Mutations in a minibinder against a Streptosporangiaceae anti-sigma factor antagonist

The target is an anti-sigma factor antagonist from Streptosporangiaceae.

Target sequence: MTVIDTAPPGRAAPTVVRPTGEIDIFAAMALRKQLMNALRRSSALLIDLSGVSFSDSSGLAVLVGIQHRARLRGVVVTLSAPSAYTSHLLRVTGLGRSLAMVA

Starting binder sequence: DDDDDDDDDDDDDDEEEAEEFFDDDFLEFLLSKLKPEQQVEFLSDMLFGRSGKEKERAEFEKELLEELEKSKTKEESARILRFFFFKRIRKLRQ

Predicted complex (target, then binder):
Amino acid sequence: MTVIDTAPPGRAAPTVVRPTGEIDIFAAMALRKQLMNALRRSSALLIDLSGVSFSDSSGLAVLVGIQHRARLRGVVVTLSAPSAYTSHLLRVTGLGRSLAMVA
Amino acid sequence: DDDDDDDDDDDDDDEEEAEEFFDDDFLEFLLSKLKPEQQVEFLSDMLFGRSGKEKERAEFEKELLEELEKSKTKEESARILRFFFFKRIRKLRQ
């Protein structure tokens, strides 16, 4: 029997997306699609990067695509465990000011 | 009468995902935040990763940079970046 949620939980915890493993360009495209779907269904999104390895360019491309859309929809996006290089790129490009980050 | 009848559902979905990935926000990031040489390196890193295909990568980078340097407008540069992205994606899917 599938339980159907007729009402959302109270003040919802963020939707958590935690990709794992190596992320090539195709996996990055799939991840972006998953995140876009989560944005449509949540007011807050947590992206946990602690379990992934991928090229820094692919990771940043996903974040760029998500960050702008999240702002337009009023969804708060938080990043957990970004790499030092990813954090540096976010800082110098200015994208880090639009994303919340936690350790 | 009926020579054009071959339709596979998987190919259409793959093209849509790539188009959704390489959207206007990503293009604006590349064009507004990076210089042409950095744009080339960014796409190259993303599309080749750690593949070890150094010769193909070098040719991709050279051709892309040459086209970007000939470009006279941001709109033209956007079309060049998009063209090279999809060209590589199609090759990877084969």

All structures and outcomes below are model predictions, and none has been measured experimentally.

(1) In this model, F21L + F29M + R50V appears to weaken binding relative to the starting binder, which remains the baseline. In helix 1, binder F21 lies against target I25, A28, M29, R32, A61 and V62; the smaller leucine loses A28 and M29. In helix 2, methionine at 29 keeps target T93 but loses V64 and L95. Position 50 has no steady contact either way. Reduced nonpolar burial is a likely cause.

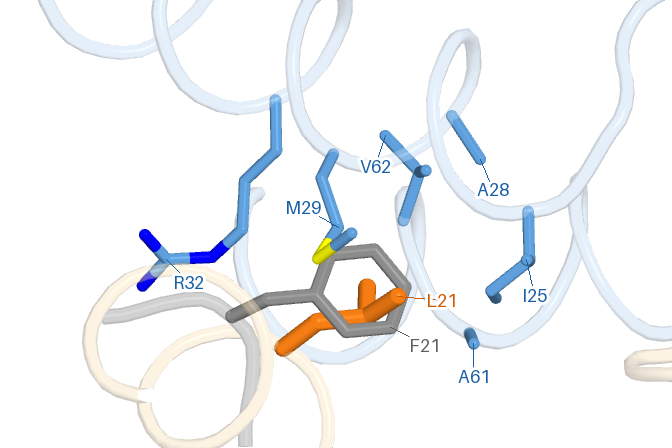
F21L beside target I25, M29, R32 and A61, with the old side chain gray, the new one orange and target residues blue. Here and below, any dashes link polar atoms that lie close in one sampled model; the text counts only contacts that most of the models share.

(2) The predicted effect of E17L + K33R + D45Y is lower affinity. Leucine at 17 gives up a salt bridge to target K33, and tyrosine at 45 touches target S55 and S57 without the aspartate's hydrogen bonds to S57. The new arginine's hydrogen bond to the target T93 backbone apparently does not compensate.

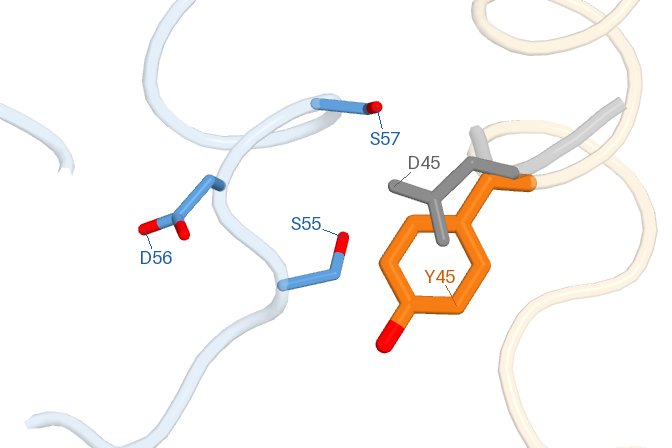
D45Y with target S55, D56 and S57.

(3) D23Q + F29V + M46N in the binder greatly weakens predicted binding. The candidate cannot be placed reliably, so its contacts are unknown. The mutations remove the charge paired with target R32, shrink the aromatic side chain at 29, and put a polar amide where binder M46, in helix 3, meets target I25 and S58.

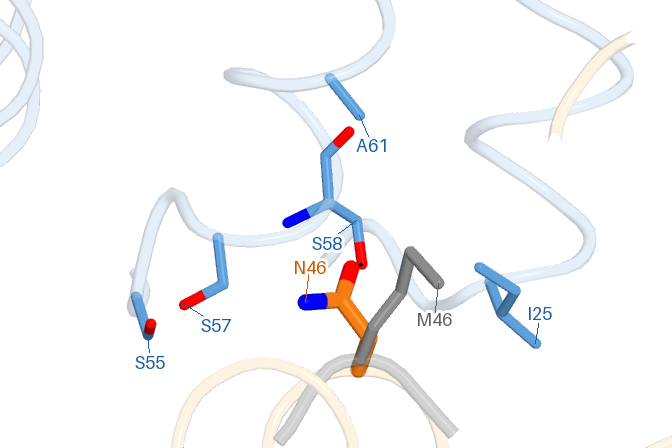
M46N with target I25, S57 and S58.

(4) With E20H + F21Q + R50M, the modelled binder appears far worse at binding, again without a dependable pose. Binder E20 bonds to target R32 through its backbone, which histidine could also do. Polar glutamine in the largely nonpolar site of binder F21 is the more likely cause.

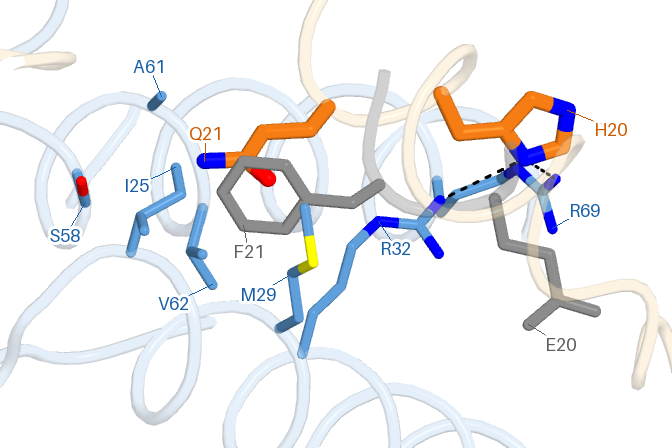
F21Q and E20H with target I25, M29, R32 and V62.

(5) E20D + F29V + F42E lowers computed affinity. Position 20 keeps its backbone bond, while valine at 29 loses target L95. In helix 3, glutamate at 42 trades the phenylalanine's contact with target L60 for hydrogen bonds to target S57 and Y85, and binder D45 loses its own bonds to that serine. The new polar contacts seem a poor exchange.

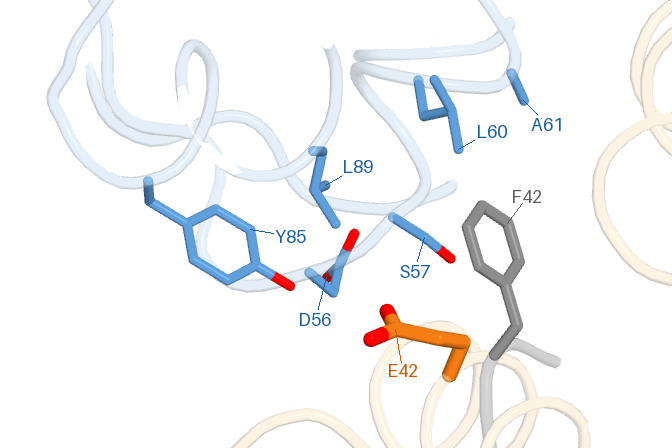
F42E with target S57, L60 and Y85.

(6) K33R + M46N + L47V leaves predicted binding much weaker, with no trustworthy placement on the target. Binder K33 and L47 only graze the target in the baseline. The similar result in candidate 3 casts suspicion on the shared M46N, although it is never tested alone.

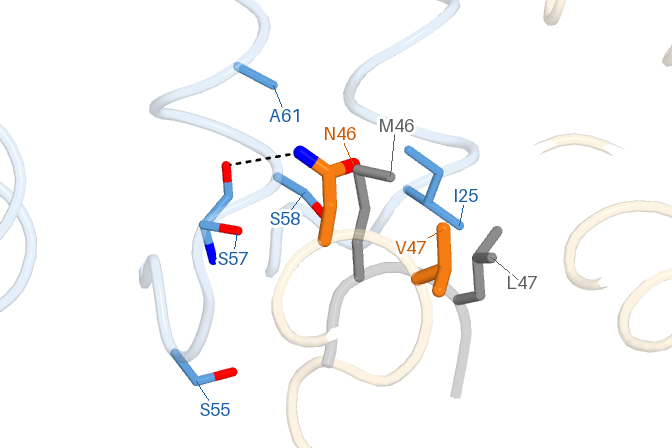
M46N and L47V with target I25, S57 and S58.

(7) In the model, F26L + F42P + D45N appears to impair binding. Leucine at 26, in helix 2, adds target V64 to the existing A61 contact. However, proline at 42 loses target L60 and may distort helix 3, while asparagine at 45 replaces the hydrogen bonds to target S57 with a backbone bond to S55.

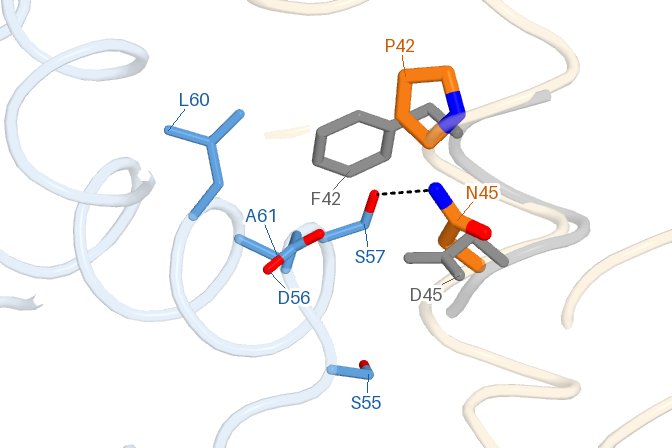
D45N and F42P with target S55, S57 and L60.

(8) E17D + R50Y + R93E keeps expected affinity about the same, and the baseline stands. Aspartate preserves the salt bridge to target K33, and position 93 touches target F26 despite the charge reversal. Tyrosine at loop position 50 newly meets target E22, S53 and F54, hydrogen bonding to the F54 backbone. These added contacts bring no net gain.

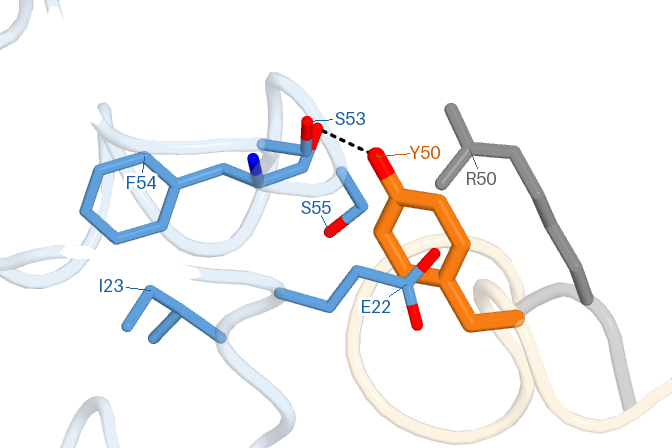
R50Y with target E22, S53 and F54.

(9) A18M + F26I + I89M strengthens predicted binding, and this candidate becomes the baseline. Methionine at 18, in helix 1, rests against target M29, which alanine scarcely reached. Methionine at 89, in helix 5, also reaches that residue while keeping target I25 and F26. Isoleucine at 26 adds target V64 to A61. Fuller nonpolar coverage plausibly explains the gain, but no single mutation can be credited.

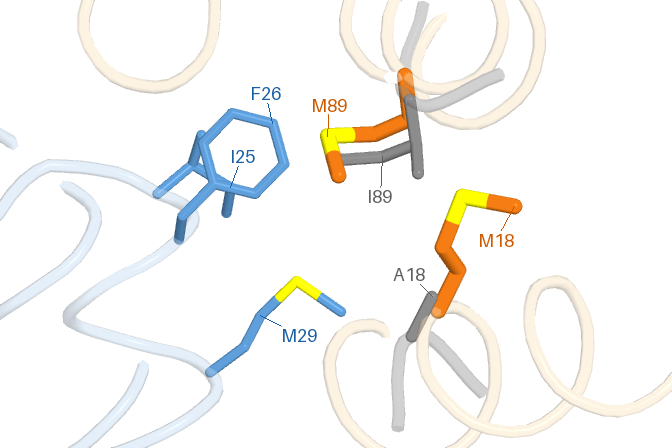
I89M and A18M with target I25, F26 and M29.

(10) F21Y + D45A + R50Y appears to make the modelled binder far worse than the new baseline. Tyrosine at 21 hydrogen bonds to the target S58 backbone but loses V62, suggesting that the hydroxyl shifts the ring. Alanine at 45 removes a like-charge approach to target D56, but also the bond to the S57 backbone. Position 50 loses the salt bridge to target E22 that arginine forms in this baseline.

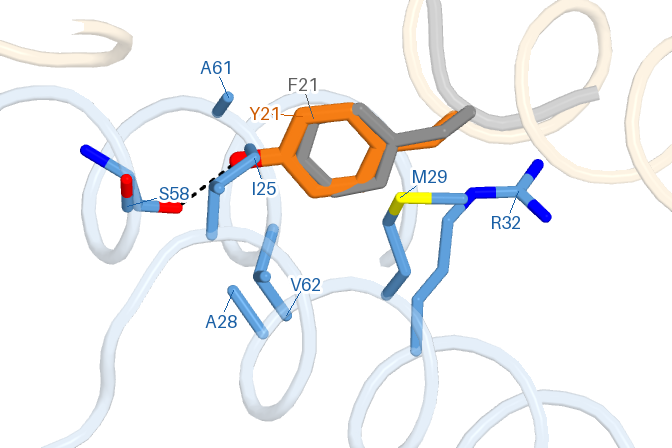
F21Y with target I25, S58, A61 and V62.

(11) The computed result of E20W + I26W + R50N is a large drop in affinity. Tryptophan at 20 keeps the backbone bond to target R32 and lies against it, while tryptophan at 26 still meets target A61 and V64. Asparagine at 50 loses the salt bridge to target E22. The contacts hardly explain so large a drop, though crowding by the indoles is possible.

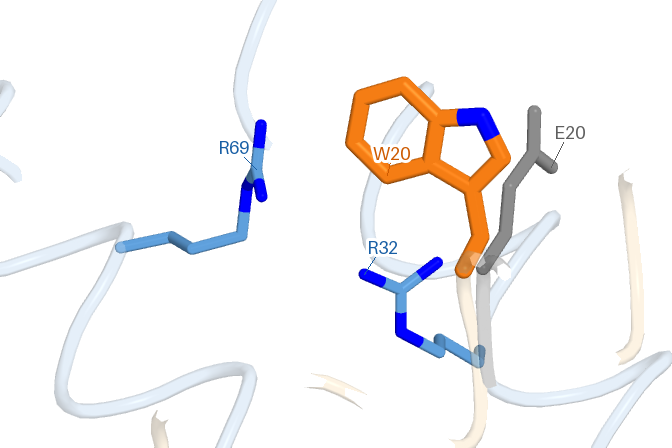
E20W with target R32 and R69.

(12) D6T + F22M + F29W leaves predicted binding essentially as it is, and the baseline is retained. Binder loop positions 6 and 22 have no steady target contact before or after. Tryptophan at 29 keeps target V64 and T93 and exchanges L95 for L60, so this site seems to accommodate a larger aromatic ring.

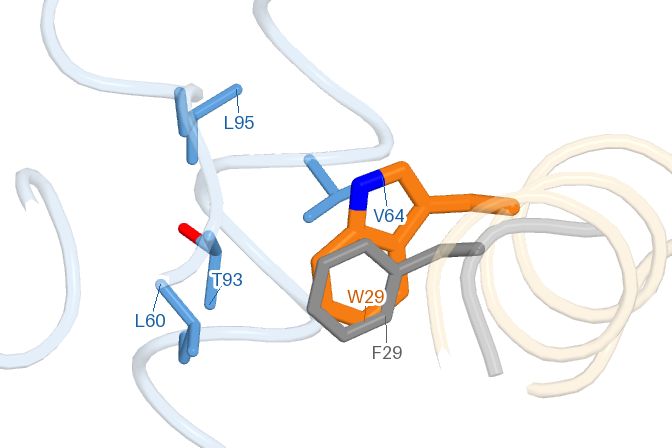
F29W with target L60, V64, T93 and L95.

(13) In this model, F21L + F29M + K33H appears to weaken binding severely. Leucine at 21 loses target A28 and R32, methionine at 29 retains only target L95, and position 33 remains marginal. As in candidate 1, replacing both rings with aliphatic chains probably leaves their sites underfilled.

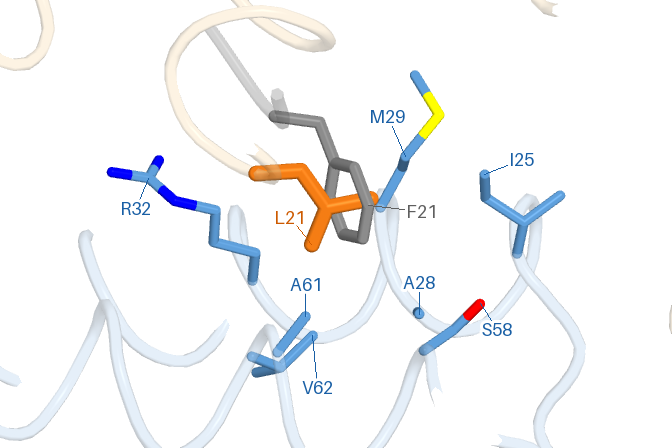
F21L with target I25, A28, R32 and A61.

(14) E17Q + F21Y + D45A sharply lowers predicted affinity. Neutral glutamine forfeits the salt bridge to target K33. Tyrosine again gains the target S58 backbone and loses V62, while alanine only brushes target D56 and S57. Together with candidate 10, this implicates F21Y, D45A or both.

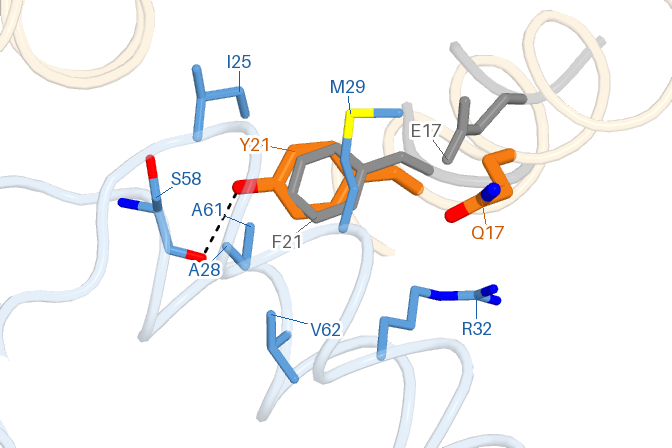
F21Y and E17Q with target M29, R32, S58 and V62.

(15) M18L + E20M + F21A is expected to weaken binding greatly. Leucine at 18 still touches target M29, but position 20 loses its backbone bond to target R32, and alanine at 21 keeps only target M29. Binder M89 and R93 also lose target F26, suggesting that emptying the ring's site unsettles the wider interface.

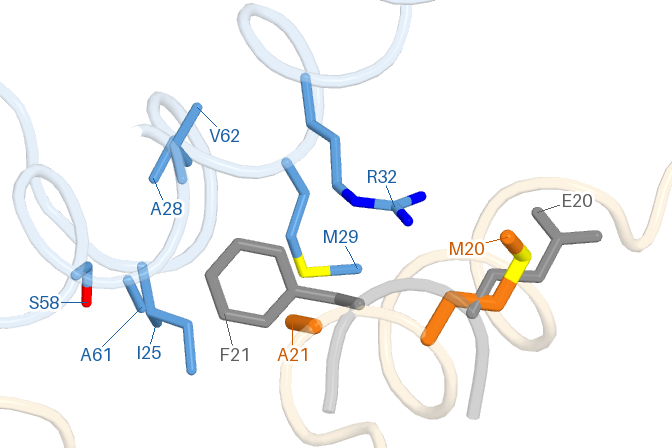
F21A and E20M with target I25, M29, R32 and A61.

(16) With D25A + K35S + R93Y, the modelled binder appears better at binding, and the mutations are carried forward. Alanine at 25, in helix 2, still touches target H68, and loop position 35 has no steady contact either way. Tyrosine at 93, in helix 5, keeps target F26, while binder D23 loses its salt bridge to target R32. The contacts do not explain the gain, although alanine may stabilize its helix and tyrosine may suit the aromatic neighbor.

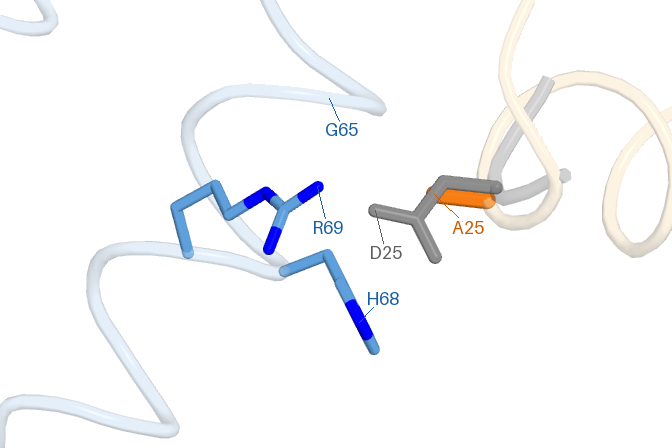
D25A with target G65, H68 and R69.

Candidate 16 is the best design overall, carrying A18M + D25A + F26I + K35S + I89M + R93Y. Its predicted binding is far better than that of the starting binder, and its interface is modelled with confidence.

Final binder sequence: DDDDDDDDDDDDDDEEEMEEFFDDAILEFLLSKLSPEQQVEFLSDMLFGRSGKEKERAEFEKELLEELEKSKTKEESARILRFFFFKRMRKLYQ

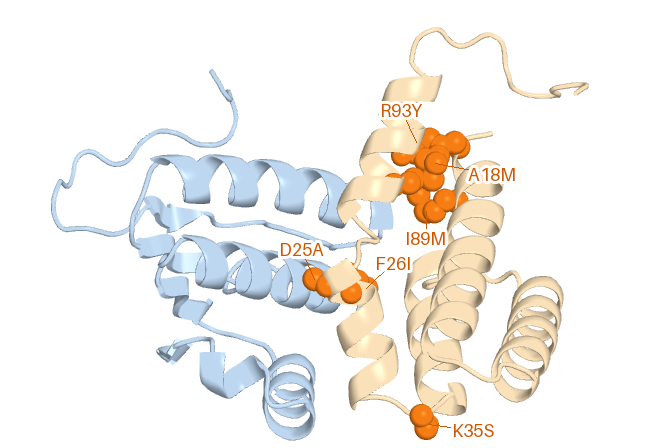
The final complex, with the target pale blue, the binder pale orange and side chains that differ from the start as orange spheres.

The predictions favor a mostly nonpolar interface, with the caution that mutations are always tested in groups. Binder position 21 appears to need phenylalanine against target I25, A28, M29, R32, A61 and V62, since every candidate replacing it fares worse. The model also favors an aromatic residue at 29 near target V64 and T93, phenylalanine at 42 by target L60, and methionine at 46 by target I25 and S58. Improved candidates carry methionines at 18 and 89 near target M29, isoleucine at 26 on target A61 and V64, alanine at 25 by target H68, and tyrosine at 93 on target F26.

For polar contacts, the predictions favor an acid at binder 17 for target K33 and aspartate at 45 for the target S57 backbone. The final design also pairs binder E20, D23 and R50 with target R32, R69 and E22, respectively. Changes to avoid, on this evidence, are shrinking the rings at 21 and 29, placing polar groups at 21, 42 or 46, and introducing proline into helix 3.